# Molecular recognition at a helical face of a DUF498 protein

A phenylalanine, set on a helix among small alanines and flanked by charged residues, distinguishes this site on a protein containing DUF498. A 68-residue minibinder meets it with its second and third helices. All structures and binding effects described here are inferred by computation, and none has been observed experimentally.

Target sequence: MIPKSGNRFSDKIMPRQTTNRPDAPHLPRSAPIEAYGNGGFAFAEMSHRGSLLCLPDAIWAWPVTKVGEIDEYSLARVFAAANAIDTLIVGTGTDVWMPPRGLREALRAVHIVLDPMQTGPAIRTYNIMIGERRRVAAALIAVP

Starting binder: MSIRELLRELERLAEQLPDPGHREVFEAFLERVETLSSDPPKAEKQMEIMLRIFARMVRESQERRRRQ

Computed backbone of the complex, before any changes:
């Protein structure tokens, strides 16, 4: 199944506020990200306002709003699932992000390739990679 | 520190995790412990990283309680 491109929402469409459950994912599987913008994302016939953490087995709310908050702690679920992940895509919003040395070393130690890019391109790359059944995760900062 | 000692320390820290999201991370990691790679240096590094993360989760929840 080839996923649809992750297109930006039109100006008139707002993602609905989904109740965040801290101990349950929004989706207990992967899925392509179908749209983004207006502070959120759409996937699997649902939407989320806020950032997303997409794992091979789940899509989670991610309480990160800016690149300075990205560290081992905010990526805890990635490290917990490291045996299932070869590549972590980080959608940095619209910012330039210089990953801290400690984070790079931690990801390298568990054999995860870090691939930062802006959120739009990150979604498109992620969608391609899950369509190829690659072992990929994505940490996506929401954009207006 | 041996894997068994690391698991005991992880369980001790998990008892101090009041946030249900943090507890879910711990439980998800424990489910994966039996599928950890046959690559011992990688598995050891993953365990060290996870212990560091959980210790921070405990510290921050304790600080939050003091501020209240």
């Amino acid at each position: 199944m080839i996923p649809k491109s992750g297109n930006r929402f039109s100006d008139k469409i707002m993602p609905r506020q989904t109740t965040n459950r801290p101990d349950a994912p929004h989706l207990p599987r992967s899925a392509p990200i179908e749209a983004y913008g207006n502070g959120g994302f759409a996937f699997a016939e649902m939407s989320h306002r806020g950032s997303l953490l997409c794992l091979p087995d789940a899509i989670w709310a991610w309480p990160v709003t800016k690149v300075g908050e990205i560290d081992e702690y905010s990526l805890a679920r990635v490290f917990a699932a490291a045996n299932a992940i070869d590549t972590l895509i980080v959608g940095t919003g619209t910012d330039v992000w210089m990953p801290p040395r400690g984070l790079r070393e931690a990801l390298r130690a568990v054999h995860i390739v870090l691939d930062p890019m802006q959120t739009g391109p990150a979604i498109r790359t992620y969608n391609i990679m899950i369509g190829e059944r690659r072992r990929v995760a994505a940490a996506l900062i929401a954009v207006p | 520190m041996s894997i068994r000692e690391l698991l005991r320390e992880l369980e001790r820290l998990a008892e101090q995790l009041p946030d249900p999201g943090h507890r879910e991370v711990f439980e998800a990691f424990l489910e994966r412990v039996e599928t950890l790679s046959s690559d011992p240096p990688k598995a050891e590094k993953q365990m060290e990283i996870m212990l560091r993360i959980f210790a921070r989760m405990v510290r921050e929840s304790q600080e939050r309680r003091r501020r209240q």

Each candidate is made by editing the incumbent, the best binder so far, and is compared with it.

## Helix 2 and the edges of the site

The first candidate combines P20W, E24Y and R32L, and the predicted effect is strongly negative. In the incumbent, Pro20 rests on the target's Pro22 and Asp23, while Glu24 and Arg32 form salt bridges with the target's Arg77 and Asp57. The edits remove both binder charges, and no reliable binding mode emerges.

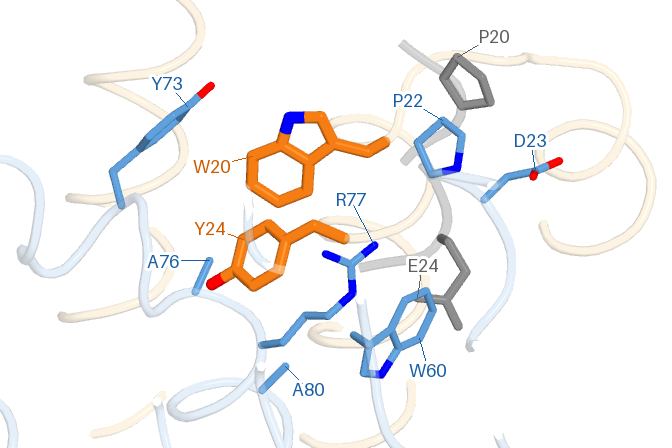
P20W and E24Y near the target's Asp23, Trp60 and Arg77, with old side chains gray, new ones orange and target residues blue. Only one of the repeated predictions is pictured each time, with dashes for its possible hydrogen bonds; some don't hold up in repeat predictions, and the text doesn't count them.

P20F with K45I is expected to reduce affinity sharply. Phenylalanine replaces the compact proline beside a target loop, and isoleucine replaces the helix 3 lysine lying against the target's Ala109. The complex cannot be placed confidently, so neither edit can be singled out.

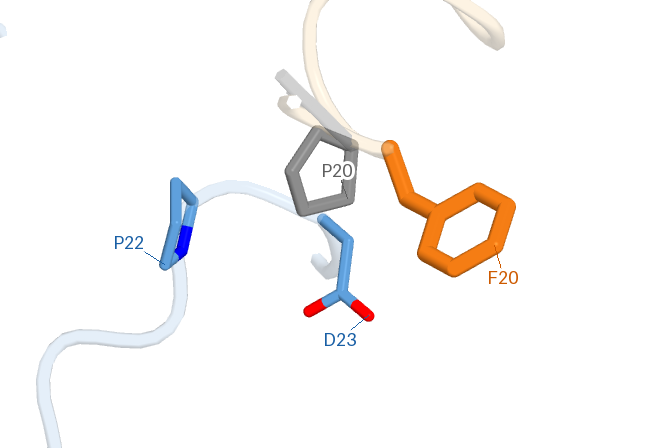
P20F beside the target's Pro22 and Asp23.

## The surface around target Phe79 and Ala80

F29H with I49F underperforms badly in silico. Originally, Phe29 covers the target's Ala80, and Ile49 fits against its Phe79 and Ala106. A more polar ring at 29 or a bulkier one at 49 may disturb this nonpolar fit, though the candidate's placement is too uncertain to tell.

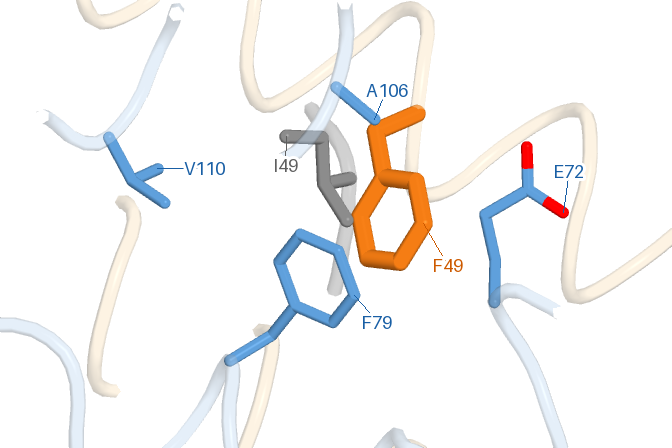
I49F near the target's Phe79 and Ala106.

For E24A with I49P, the predicted effect is also heavily negative. Alanine cannot pair with the target's Arg77, and proline tends to break helices, here within helix 3. Either could explain the absence of a dependable pose.

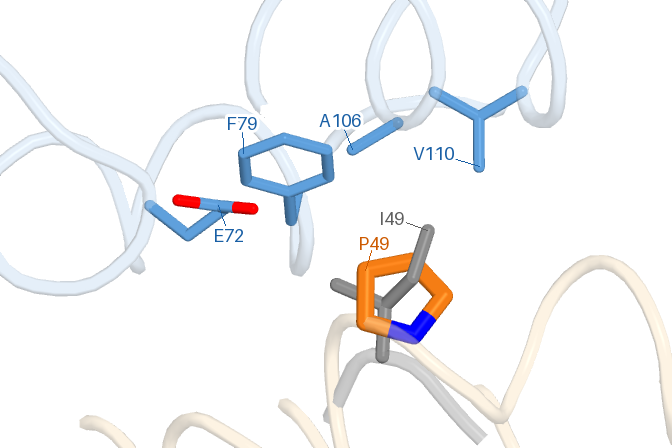
I49P near the target's Phe79, Ala106 and Val110.

## The charged rim

E24R with M50I is expected to reduce affinity greatly. The first edit puts a positive charge where glutamate paired with the target's Arg77; the second trades a flexible methionine on the target's Phe79 and Ala80 for a branched side chain. Repulsion and poor fit are plausible, but the modelled arrangement is unreliable.

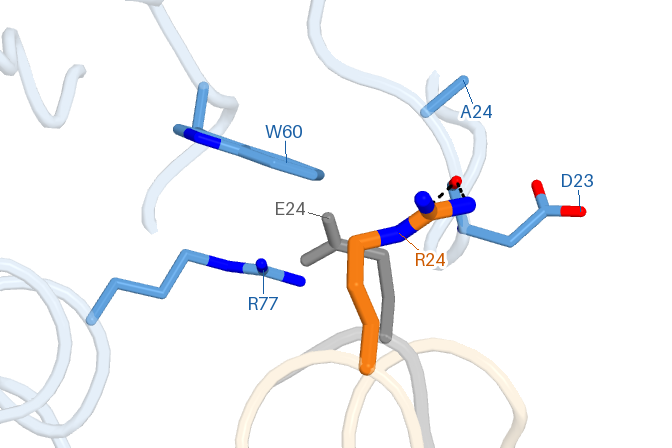
E24R near the target's Asp23, Trp60 and Arg77.

The candidate carrying R32I, K45L and R56H falls far below the incumbent in silico. It gives up positive charges, including Arg32, paired with the target's Asp57, and Arg56, which pairs with the target's Asp71 and leans on its Tyr73. Histidine is shorter and mostly neutral. No convincing complex results.

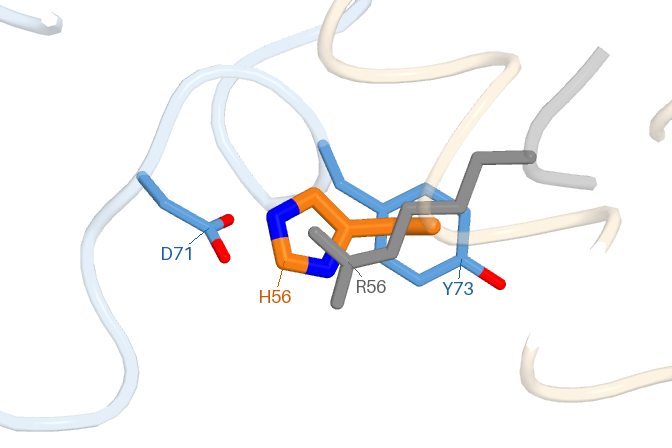
R56H near the target's Asp71 and Tyr73, with the variant laid onto the earlier design's pose.

## Around target Asn83 and Val110

F26Y, R32S and Q46L together are expected to enhance affinity. Ser32 gives up arginine's salt bridge and instead hydrogen-bonds to the target's Asn83 and Ala80 backbone. Leu46 exchanges glutamine's hydrogen bond to the target's Phe79 backbone for nonpolar packing on that residue, while still touching Val110. Position 26 makes no lasting target contact before or after.

The binder's Leu36 also reaches the target's Asn83, and Lys42 gains a hydrogen bond to the target's Val110 backbone. A closer fit may explain the gain, although credit belongs to the set. All three edits are carried forward.

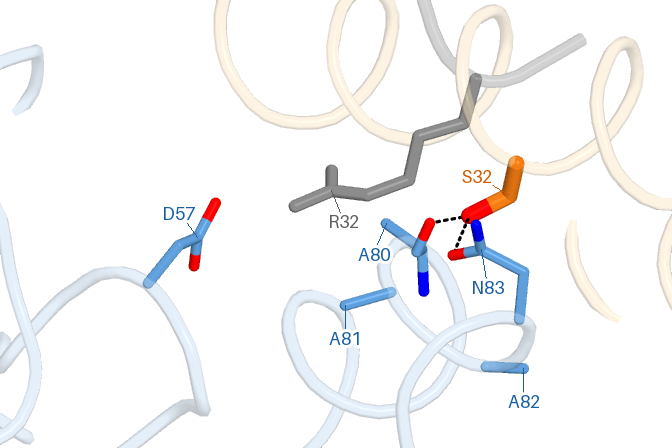
R32S near the target's Asp57, Ala80 and Asn83.

With S32Y and L36F, the predicted effect is strongly negative. Tyr32 reaches the target's Asp57, Ala81 and Ala84 but loses serine's hydrogen bonds. Phe36 still touches the target's Asn83, while the binder's Lys42 loses its backbone bond. The larger rings may hold the helices away from their previous seat.

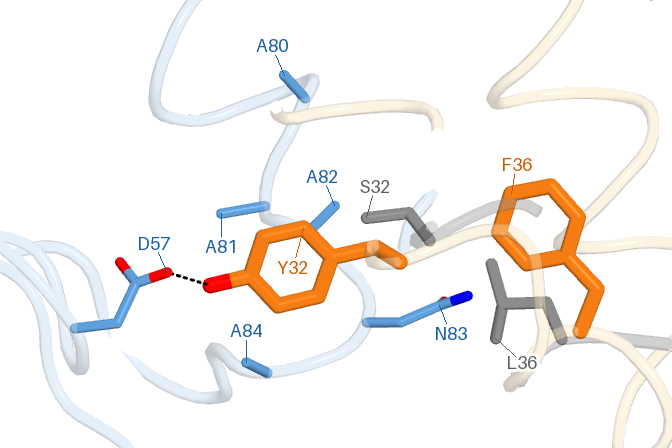
S32Y and L36F near the target's Asp57, Ala81, Asn83 and Ala84.

K42I with M57Q underperforms in silico. Ile42 touches the target's His111, but its side chain cannot donate lysine's hydrogen bond to Val110. Gln57 lies on the target's Tyr73, as methionine did. The binder's Glu24 and Thr35 also lose polar links to the target's Arg77 and Asn83, so the cost may be shared.

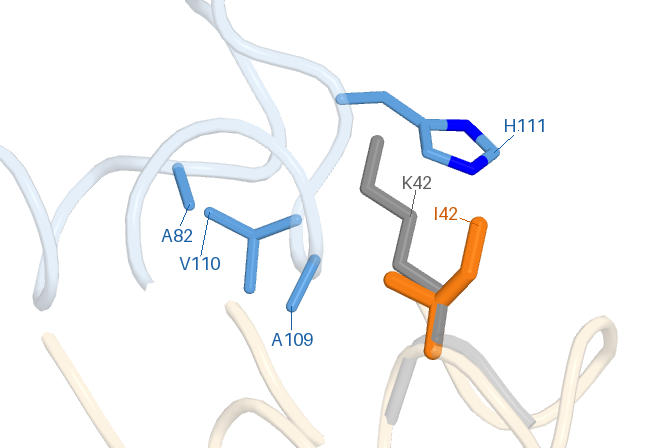
K42I beside the target's Val110 and His111.

## Facing the target's alanines

F29W, T35I and I49A are expected to reduce affinity substantially. They add bulk over the target's Ala80, remove the hydroxyl that bonds to its Asn83, and shorten the side chain against its Phe79. Crowding and a gap are both possible, but no trustworthy pose distinguishes them.

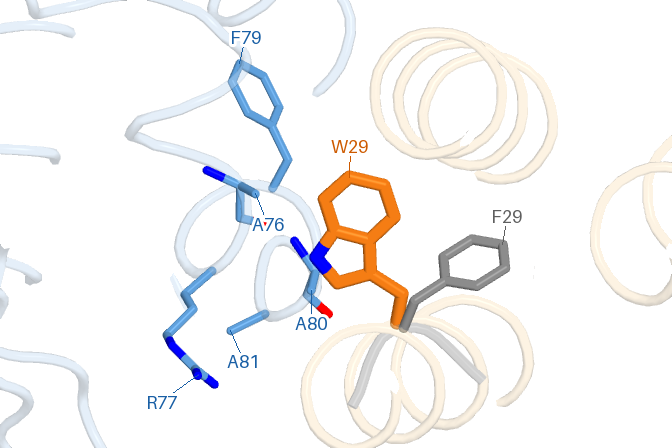
F29W near the target's Phe79 and Ala80, with the variant laid onto the earlier design's pose.

V25I with F29A outperforms the incumbent in silico. Ile25 keeps valine's contacts with the target's Ala76 and Arg77, and Ala29 still touches the target's Ala80. Redistributing bulk may let helix 2 settle better, though the contacts alone do not explain the gain. It comes despite Glu24 losing its salt bridge and Thr35 its hydrogen bond. This candidate becomes the incumbent.

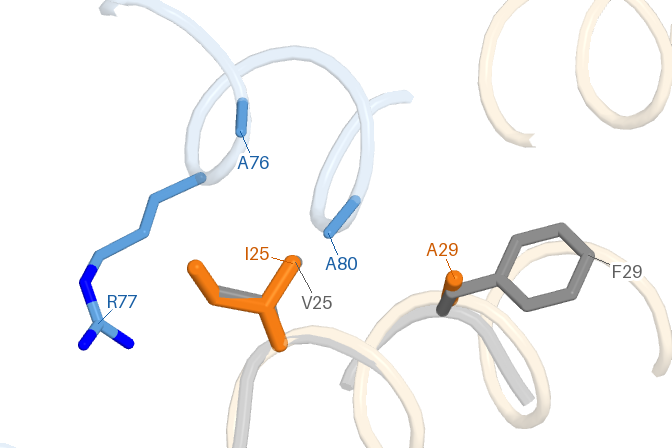
V25I and F29A against the target's Ala76, Arg77 and Ala80.

The predicted effect of K42F, L46Q and I53M is severely negative. Lysine's backbone bond becomes impossible, and polar glutamine returns where leucine covered the target's Phe79, Ala82 and Val110. Methionine replaces the isoleucine lying on the target's Glu72, Ala76 and Phe79. The resulting placement is too doubtful to apportion blame.

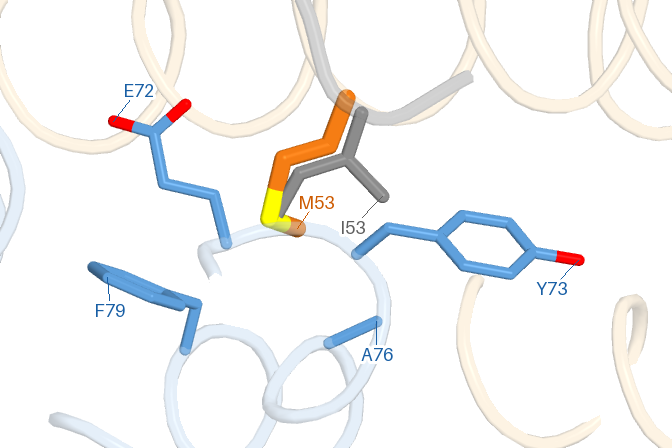
I53M near the target's Glu72, Ala76 and Phe79.

A28W, I49E and R52N likewise underperform by a wide margin in silico, leaving the binding mode unresolved. Tryptophan may crowd the target's Ala80, which alanine touched. Glutamate brings charge to the nonpolar contact with the target's Phe79, and asparagine cannot keep arginine's salt bridge to the target's Glu72.

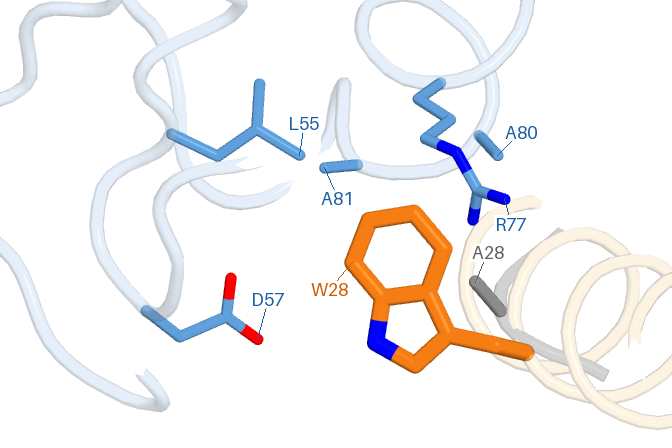
A28W near the target's Arg77, Ala80 and Ala81, with the variant laid onto the earlier design's pose.

## Polar contacts along both helices

E24Y, S32F and R56Q are expected to reduce affinity markedly. Tyr24 moves from the target's Trp60 to its Ala76 and Arg77, while the binder's Ile25 and Ala29 lose their contacts. Phe32 finds no steady partner, and Gln56 keeps the target's Tyr73 but loses the Asp71 salt bridge. New hydrogen bonds from the binder's Glu31 to the target's Ala82 and Asn83 backbone suggest that helix 2 has shifted.

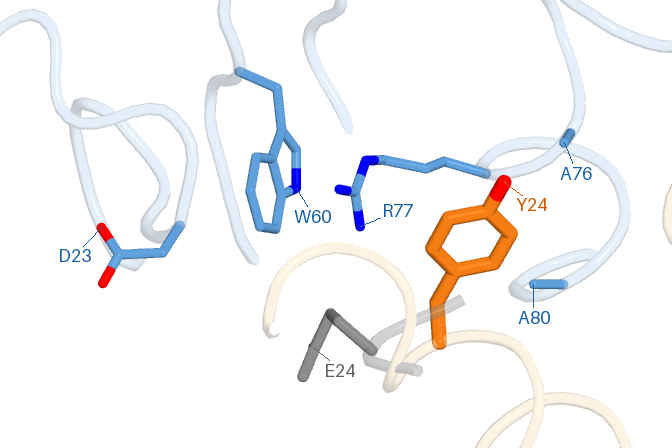
E24Y near the target's Trp60, Ala76 and Arg77.

For T35S with R52K, the predicted effect is essentially neutral. Ser35 adds a hydrogen bond to the target's Asn83, which threonine only touched, and the binder's Glu24 regains its salt bridge. Lys52, however, loses arginine's pairing with the target's Glu72. These changes may cancel, and the incumbent stays.

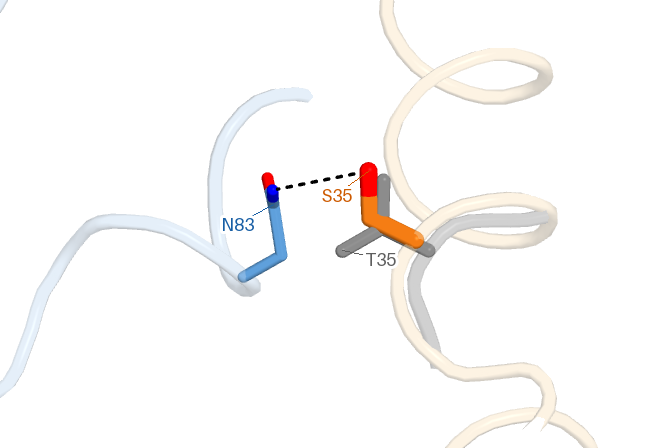
T35S beside the target's Asn83.

S32A with K42G underperforms in silico. Ala32 still touches the target's Asn83 but lacks serine's hydrogen-bonding hydroxyl. Gly42 only grazes the target's Ala109 and Val110, losing lysine's backbone bond. The binder's Leu36 and Leu46 also lose some packing, and a new hydrogen bond from its Asp39 to the target's His111 apparently does not compensate.

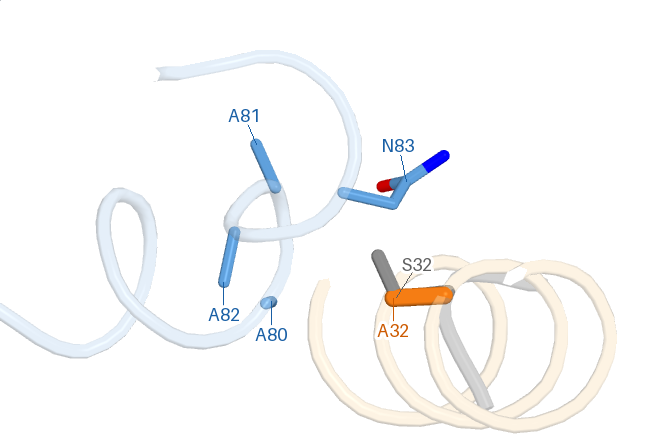
S32A near the target's Ala80 and Asn83.

## The assembled interface

The best design carries V25I, F26Y, F29A, R32S and Q46L. It far outperforms the starting binder in silico, and its interface is modelled with confidence.

Final binder: MSIRELLRELERLAEQLPDPGHREIYEAALESVETLSSDPPKAEKLMEIMLRIFARMVRESQERRRRQ

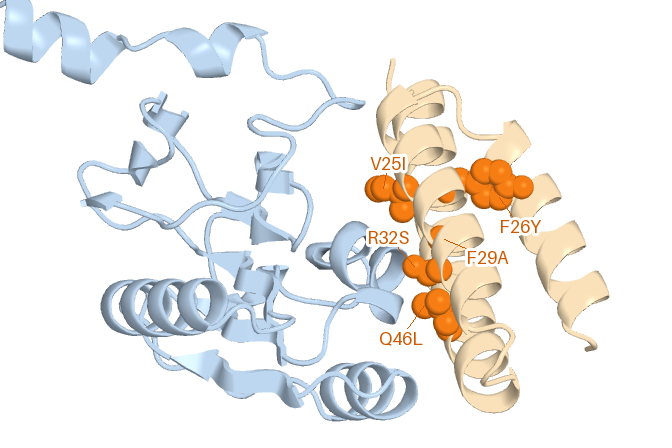
The final complex, with the target pale blue, the binder pale orange and side chains that differ from the start as orange spheres.

Because every candidate combines edits, preferences at single positions remain inferences. The predictions favor an aliphatic cluster of binder Leu46, Ile49, Met50 and Ile53 around the target's Phe79. On helix 2, they favor isoleucine at 25 against the target's Ala76 and Arg77, alanines at 28 and 29 over its Ala80, and a small hydrogen-bonding serine at 32 beside its Asn83.

At the rim, the favored binder keeps Lys42 for the target's Val110 backbone, and Arg56 and Met57 by the target's Asp71 and Tyr73. Serine at 35 and lysine at 52 are tolerated together, and Glu24's salt bridge appears dispensable. The predictions discourage aromatic bulk at binder positions 20, 24, 28 and 32, loss of Lys42, and proline, charge or a marked size change at 49.